# A minibinder for a contact-dependent growth inhibition immunity protein

The surface we want to cover is made of short stretches of helix and their adjoining loops, with aromatic and aliphatic side chains lying among many acidic ones. It belongs to an immunity protein of a contact-dependent growth inhibition system from Enterobacterales.

Here is the target: MDADMSKLCEMDNLVVAYFGQDCDIFDPDMDFDNLLNEYLATSHPFNLRMLLANIQEFEQDPDGLAIFSERYKHDFWPDRWDMTAEQWIGIVKERVINNLHTNGHSSELSHF

And here is our starting minibinder, 68 residues long: MEREARRLVRELGKEEFMRLLRRFARREGLSERLLDVVALNLEAGQMKVPTRVYRRAREFVLREIARR

In silico complex, binder last:
Amino acid sequence: MDADMSKLCEMDNLVVAYFGQDCDIFDPDMDFDNLLNEYLATSHPFNLRMLLANIQEFEQDPDGLAIFSERYKHDFWPDRWDMTAEQWIGIVKERVINNLHTNGHSSELSHF
Amino acid sequence: MEREARRLVRELGKEEFMRLLRRFARREGLSERLLDVVALNLEAGQMKVPTRVYRRAREFVLREIARR
Repeated sequence: MDADMSKLCEMDNLVVAYFGQDCDIFDPDMDFDNLLNEYLATSHPFNLRMLLANIQEFEQDPDGLAIFSERYKHDFWPDRWDMTAEQWIGIVKERVINNLHTNGHSSELSHF
Repeated sequence: MEREARRLVRELGKEEFMRLLRRFARREGLSERLLDVVALNLEAGQMKVPTRVYRRAREFVLREIARR
């Protein structure tokens, strides 16, 4: 995450539009897997790679979790799923990587 | 979803489309933060919302167009 909070990043899409304060409207059970599966099903592999790049930025910055928490302080409450922000990010990362491997179609299709 | 949303934006103009989306959001209790994300993604030609929410928003917008 860069320090310029005015730019849209892919993590904004996942957090605000799928896991944010509106998630009970999207899924009354607020099930972690249901919410994440909706993001995966509605996102192009390009967007998934952008998300992994955002996660890498958070992981490489010693203040990354603080920056993440400040950016989403009004949207995001991972304790709903018995997770810390760090745990949530780690699980999301693993699931996105697995999805890209299973659907490696876009990487292979991008060669000509 | 995205192709259809682009068509609606062309028909109504961005400002009117977003005005209708804000009315829909108020009706459904959806946050302003969600709308900010939707608006920014629409500038890039994308719709970033869960499918169930998109379908309800589309129905609302189409109904409002039909009243004109």

All the structures and binding outcomes that follow are computed, and none is measured. Each design is compared with its parent, the best design so far. Mutations are always in the binder.

## Helix 3 and its surroundings

We begin with R33M, in helix 3, which is predicted to bind far worse. The arginine lies against target V16, forms a salt bridge with target D75 and hydrogen-bonds to the backbone of target R71. Methionine is long but cannot supply those polar links, which may be why the design finds no reliable placement.

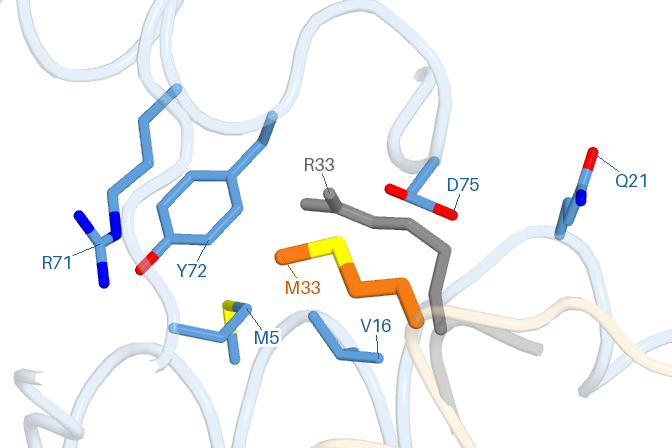
R33M is shown near target V16, R71 and D75, with the old side chain gray, the new one orange and target residues blue. Here and below, any dashes link polar atoms that lie close in one sampled model; only those that persist from model to model count as bonds in the text.

Further along the helix, N41S ranks lower than the parent. The asparagine hydrogen-bonds to target N13, and serine may be too short to do the same. The binder's position becomes uncertain, so that remains an inference.

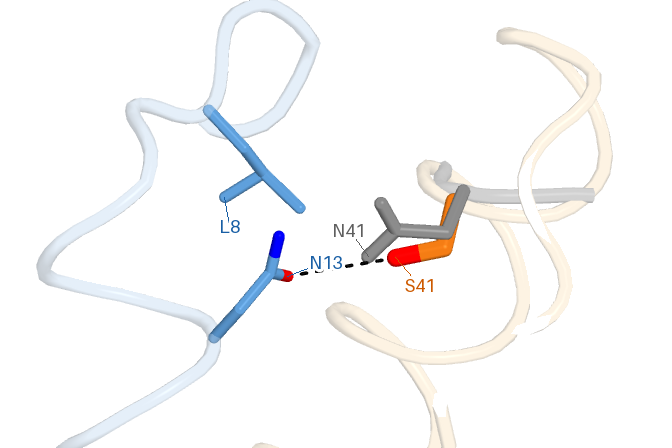
N41S appears beside target L8 and N13.

With N41E and the helix 4 mutation R56E together, the modelled interface deteriorates sharply. The first replaces the partner of target N13, and the second a residue that only grazes target I25. Added negative charge plausibly suits this acidic surface poorly, but we have no dependable structure and cannot separate the two effects.

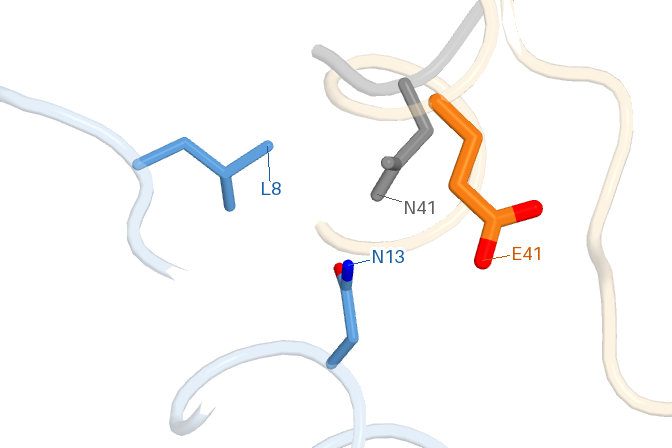
N41E is laid onto the parent's pose, near target L8 and N13.

Back in helix 3, L34N is expected to reduce affinity. Leucine rests on target A17 and F26, both nonpolar. An amide would probably give up water there without finding a polar partner, and no clear binding mode emerges.

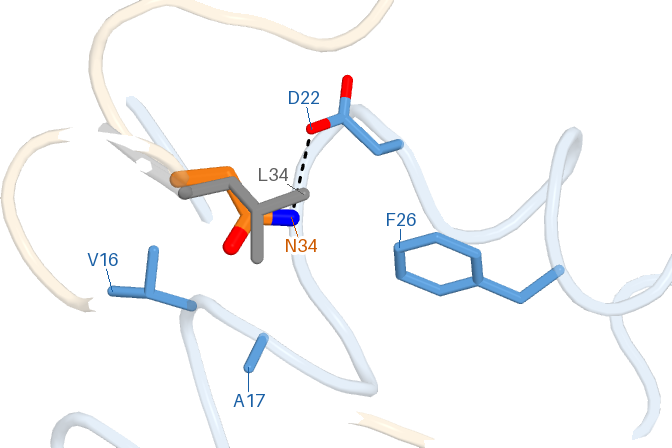
L34N is shown among target V16, A17, D22 and F26.

Pairing L34I with P50T ranks far lower. Binder P50, in helix 4, touches target Y18 and F26, so both mutations alter neighbours of the same phenylalanine. Their branched side chains might fit it poorly, though this design docks too uncertainly to tell, and either could be responsible.

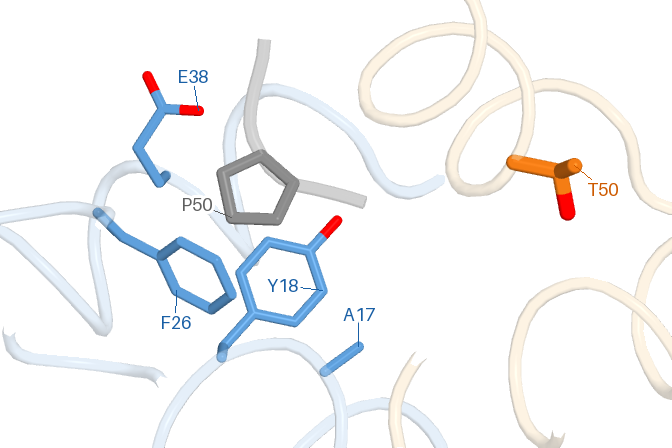
P50T is overlaid on the parent's pose, with target A17, Y18, F26 and E38.

Next, L30I with R33M is predicted to bind worse. Binder L30 sits in the loop before helix 3, against target D22 and I25. The new contacts are unresolved, but losing the arginine's polar links is again a likely cost. The drop is smaller than with R33M alone, for reasons the contacts do not reveal.

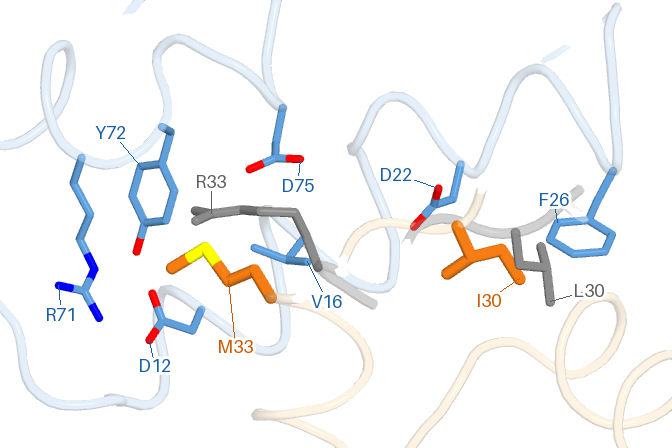
R33M and L30I appear with target residues including V16, D22, R71 and D75.

The combination of R33N and N41S is expected to reduce affinity greatly. Both positions stay polar but become shorter, and the complex is poorly defined. Reach toward target D75 and N13 may matter, although we cannot assign each mutation its share.

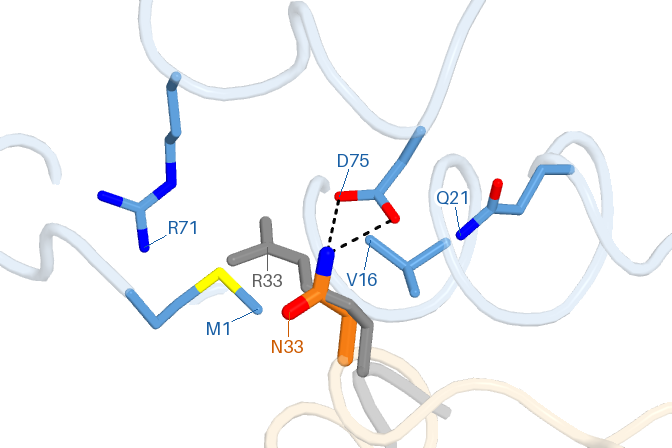
R33N is shown near target V16, Q21, R71 and D75.

## Helices 3 and 4 and the adjoining loops

In helix 4, V53F ranks about the same, so we keep the parent. Valine and phenylalanine both meet target F26. Elsewhere, binder L30, L40 and K48 pick up target F26, M5 and N47, respectively. Notice that added contacts need not bring a better prediction.

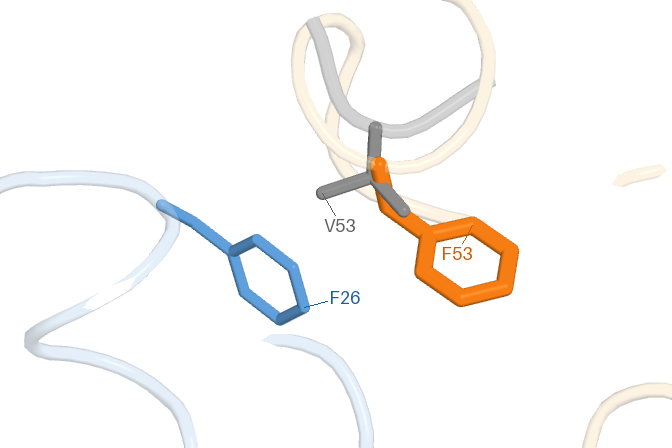
V53F appears next to target F26.

Returning to helix 3, R33G ranks lower. Glycine has no side chain to offer target V16, R71 or D75, and it can loosen a helix. The binder has no settled position, and the contacts do not explain why glycine costs less than methionine.

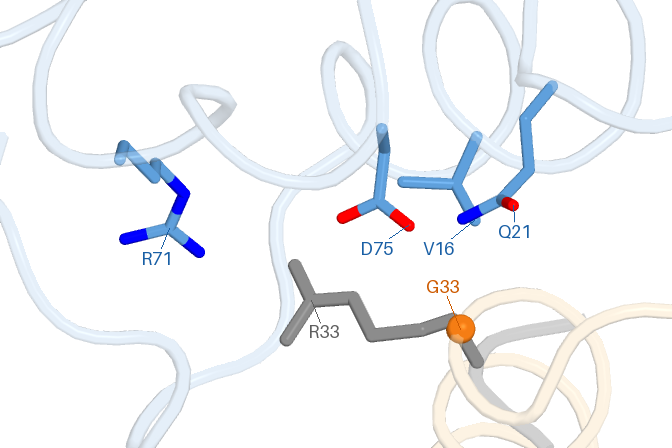
R33G is drawn with target V16, Q21, R71 and D75.

With Q46Y, in the loop between helices 3 and 4, the modelled interface deteriorates. The glutamine merely brushes target N47, and the tyrosine design cannot be placed reliably. So light a contact does little to explain the loss.

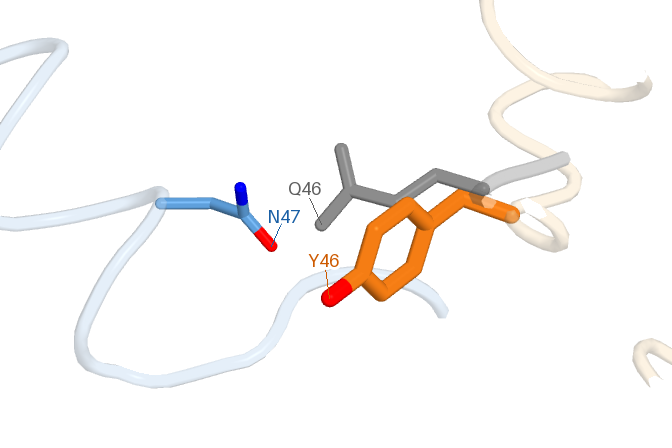
Q46Y is shown beside target N47.

L34F leaves predicted binding essentially unchanged and is not carried forward. The ring keeps leucine's contacts with target A17 and F26, while binder L30 gains target F26 and binder R52 gains target P28. Set beside L34N, this suggests that the site prefers a hydrophobic residue but gains nothing from extra bulk.

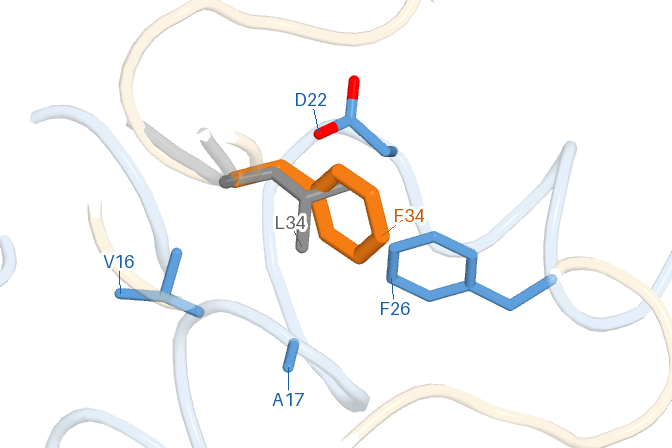
L34F appears among target V16, A17, D22 and F26.

L30Q together with P50L is predicted to bind better, and this design becomes the parent. Glutamine still lies against target D22 and I25, whereas L50 gives up proline's contacts with target Y18 and F26 and finds no lasting replacement.

The neighbours shift too. Binder V49 trades its backbone hydrogen bond to target Y18 for contact with target N13 and A17, and binder L34 reaches target V16. Binder S31 and K48 lose touch with target Q21 and N13, respectively. Perhaps helix 4 settles differently without its proline, but neither mutation can claim the gain alone.

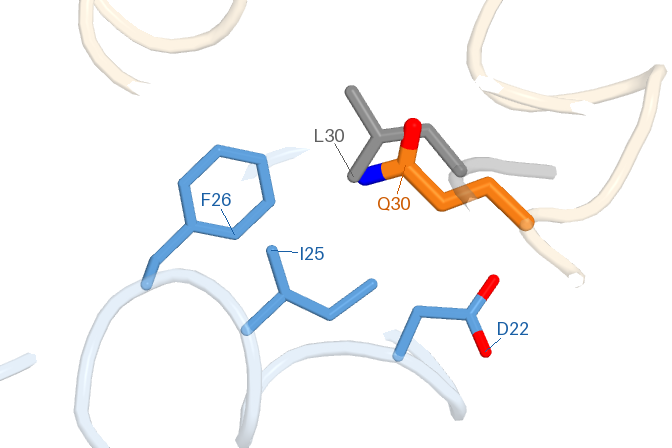
L30Q is shown with target D22, I25 and F26.

## The target surface around V16, Y18 and F26

On this parent, V37H with R56I ranks far lower. Binder V37, in helix 3, nestles against target N13 and V16. Binder R56 now lies along target I25 and F26 and hydrogen-bonds to the I25 backbone. Histidine may crowd the first site, and an isoleucine side chain cannot make that bond. With no trustworthy structure, either explanation remains open.

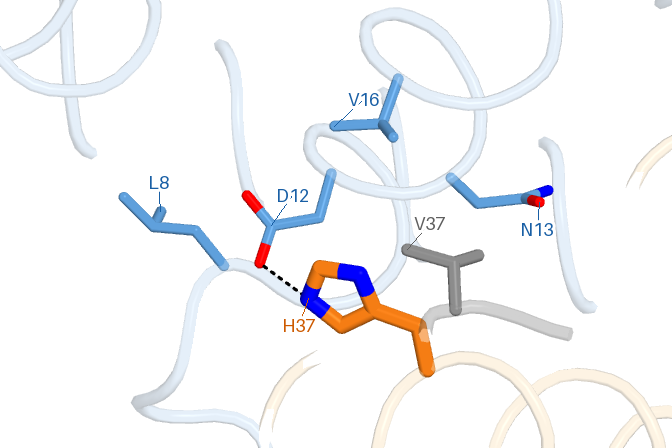
V37H appears near target L8, D12, N13 and V16.

L34H with R52W is predicted to bind much worse. In the parent, L34 covers target V16, A17 and F26. Binder R52, in helix 4, touches target Y18, hydrogen-bonds to the backbone of target A17 and forms a salt bridge with target E38. The new arrangement is uncertain, but histidine's polarity, tryptophan's bulk or the lost positive charge could each contribute.

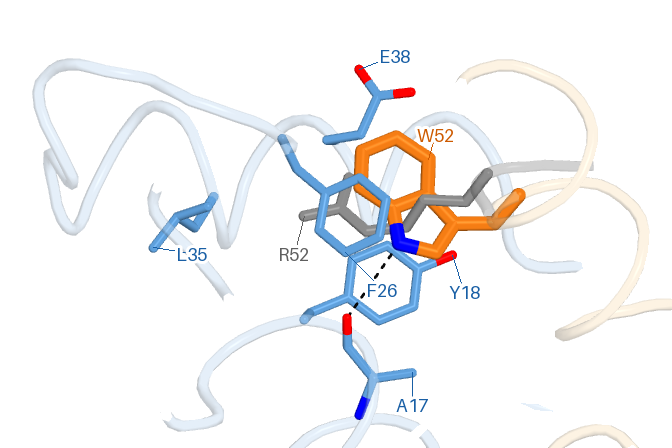
R52W is drawn with target A17, Y18, F26, L35 and E38.

V37K on its own is expected to reduce affinity steeply. A long, charged side chain replaces the compact one against target N13 and V16, and no convincing complex forms. Even on an acidic target, this spot seems to prefer something small and nonpolar, which also fits the design containing V37H.

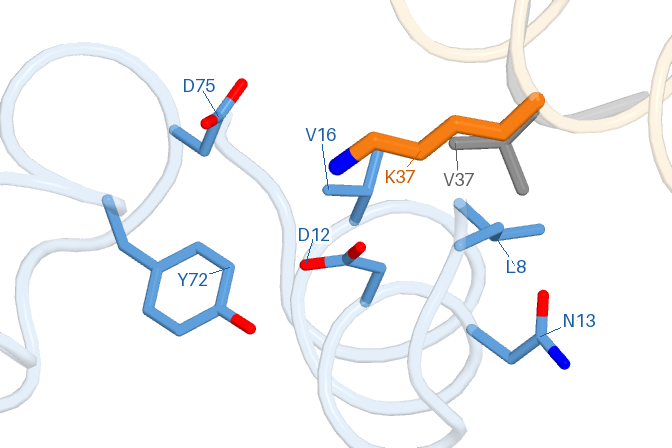
V37K is laid onto the parent's pose, near target residues including D12, N13 and V16.

## Along helix 4

With L50V, the modelled interface improves greatly, and we carry the mutation forward. Neither leucine nor valine makes persistent contact with the target. Elsewhere, binder S31 regains target Q21, binder L34 exchanges target V16 for D22, and binder Q30 lets go of target D22. These modest shifts do not explain so large a gain. An indirect effect on how the binder holds its shape is one possibility.

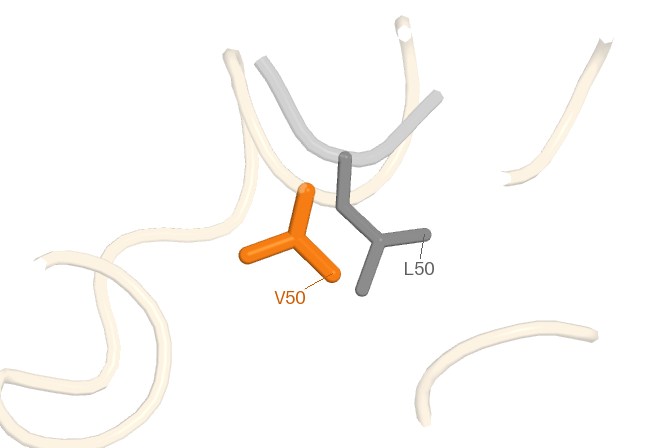
L50V is shown with no target residue close enough to be drawn.

R56K ranks level with the parent, so arginine stays. Lysine preserves the contacts with target I25 and F26 and the hydrogen bond to the I25 backbone, while binder L34 recovers target V16. Either long side chain with a hydrogen-bond donor at its tip appears to serve.

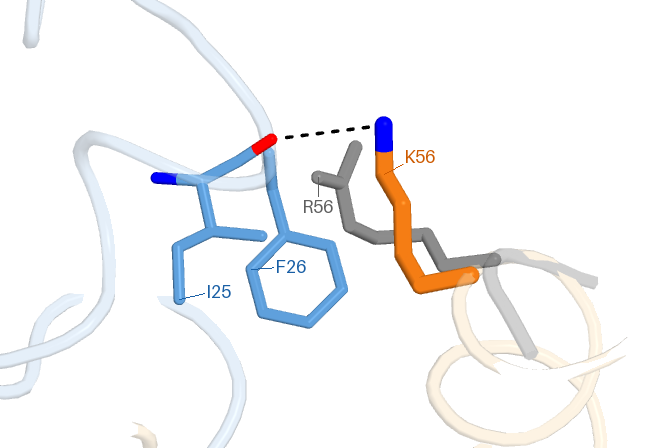
R56K appears beside target I25 and F26.

R52K is expected to enhance affinity, and we keep it. Like arginine, lysine lies against target Y18 and F26, but it lacks the salt bridge to target E38 and the hydrogen bond to the backbone of target A17. Those links appear dispensable. The slimmer side chain may sit more comfortably by the rings, though the contacts alone do not account for the gain.

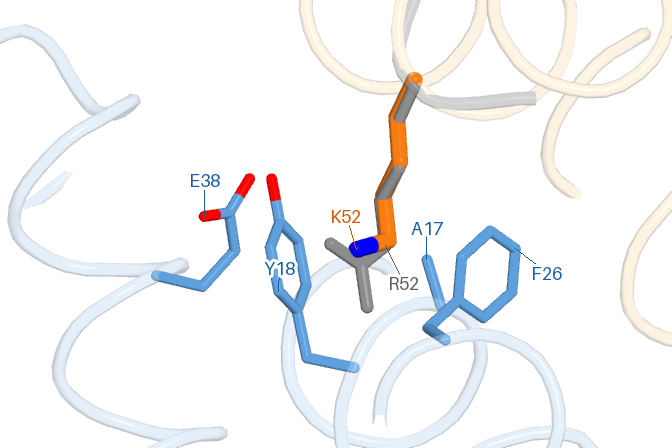
R52K is shown with target A17, Y18, F26 and E38.

## The whole interface

The best design overall carries L30Q, P50V and R52K. It ranks far higher than the start, and its interface is predicted with confidence.

Here is its sequence: MEREARRLVRELGKEEFMRLLRRFARREGQSERLLDVVALNLEAGQMKVVTKVYRRAREFVLREIARR

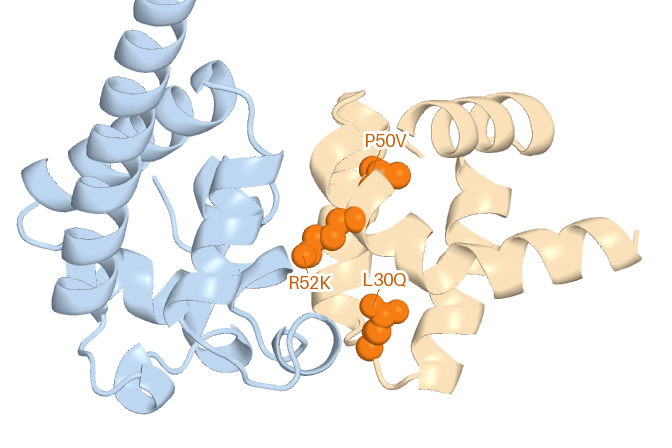
The whole final complex has the target in pale blue and the binder in pale orange, with side chains that differ from the start as orange spheres.

So what does this target want? In helix 3, the predictions favor arginine at 33, reaching target D75 and the R71 backbone, and asparagine at 41, bonding to target N13. Between them they favor hydrophobic residues: leucine or phenylalanine at 34, over target A17 and F26, and a compact valine at 37, against target V16.

In helix 4, they favor long, positively charged side chains beside the target's rings: lysine at 52, and arginine or lysine at 56. Valine is preferred to leucine at 50, despite having no stable contact there. The best design also has Q30 against target I25, and retains the hydrogen bonds from S31 to target D22 and the salt bridge from K48 to target E10, though no mutation tests those last two positions.

The predictions argue against giving up the arginine at 33, shortening 41, making 34 polar, or placing lysine at 37 or tyrosine at 46. They also disfavor glutamates at 41 and 56 together. Finally, judge each design as a whole, because here a salt bridge can disappear while predicted binding improves.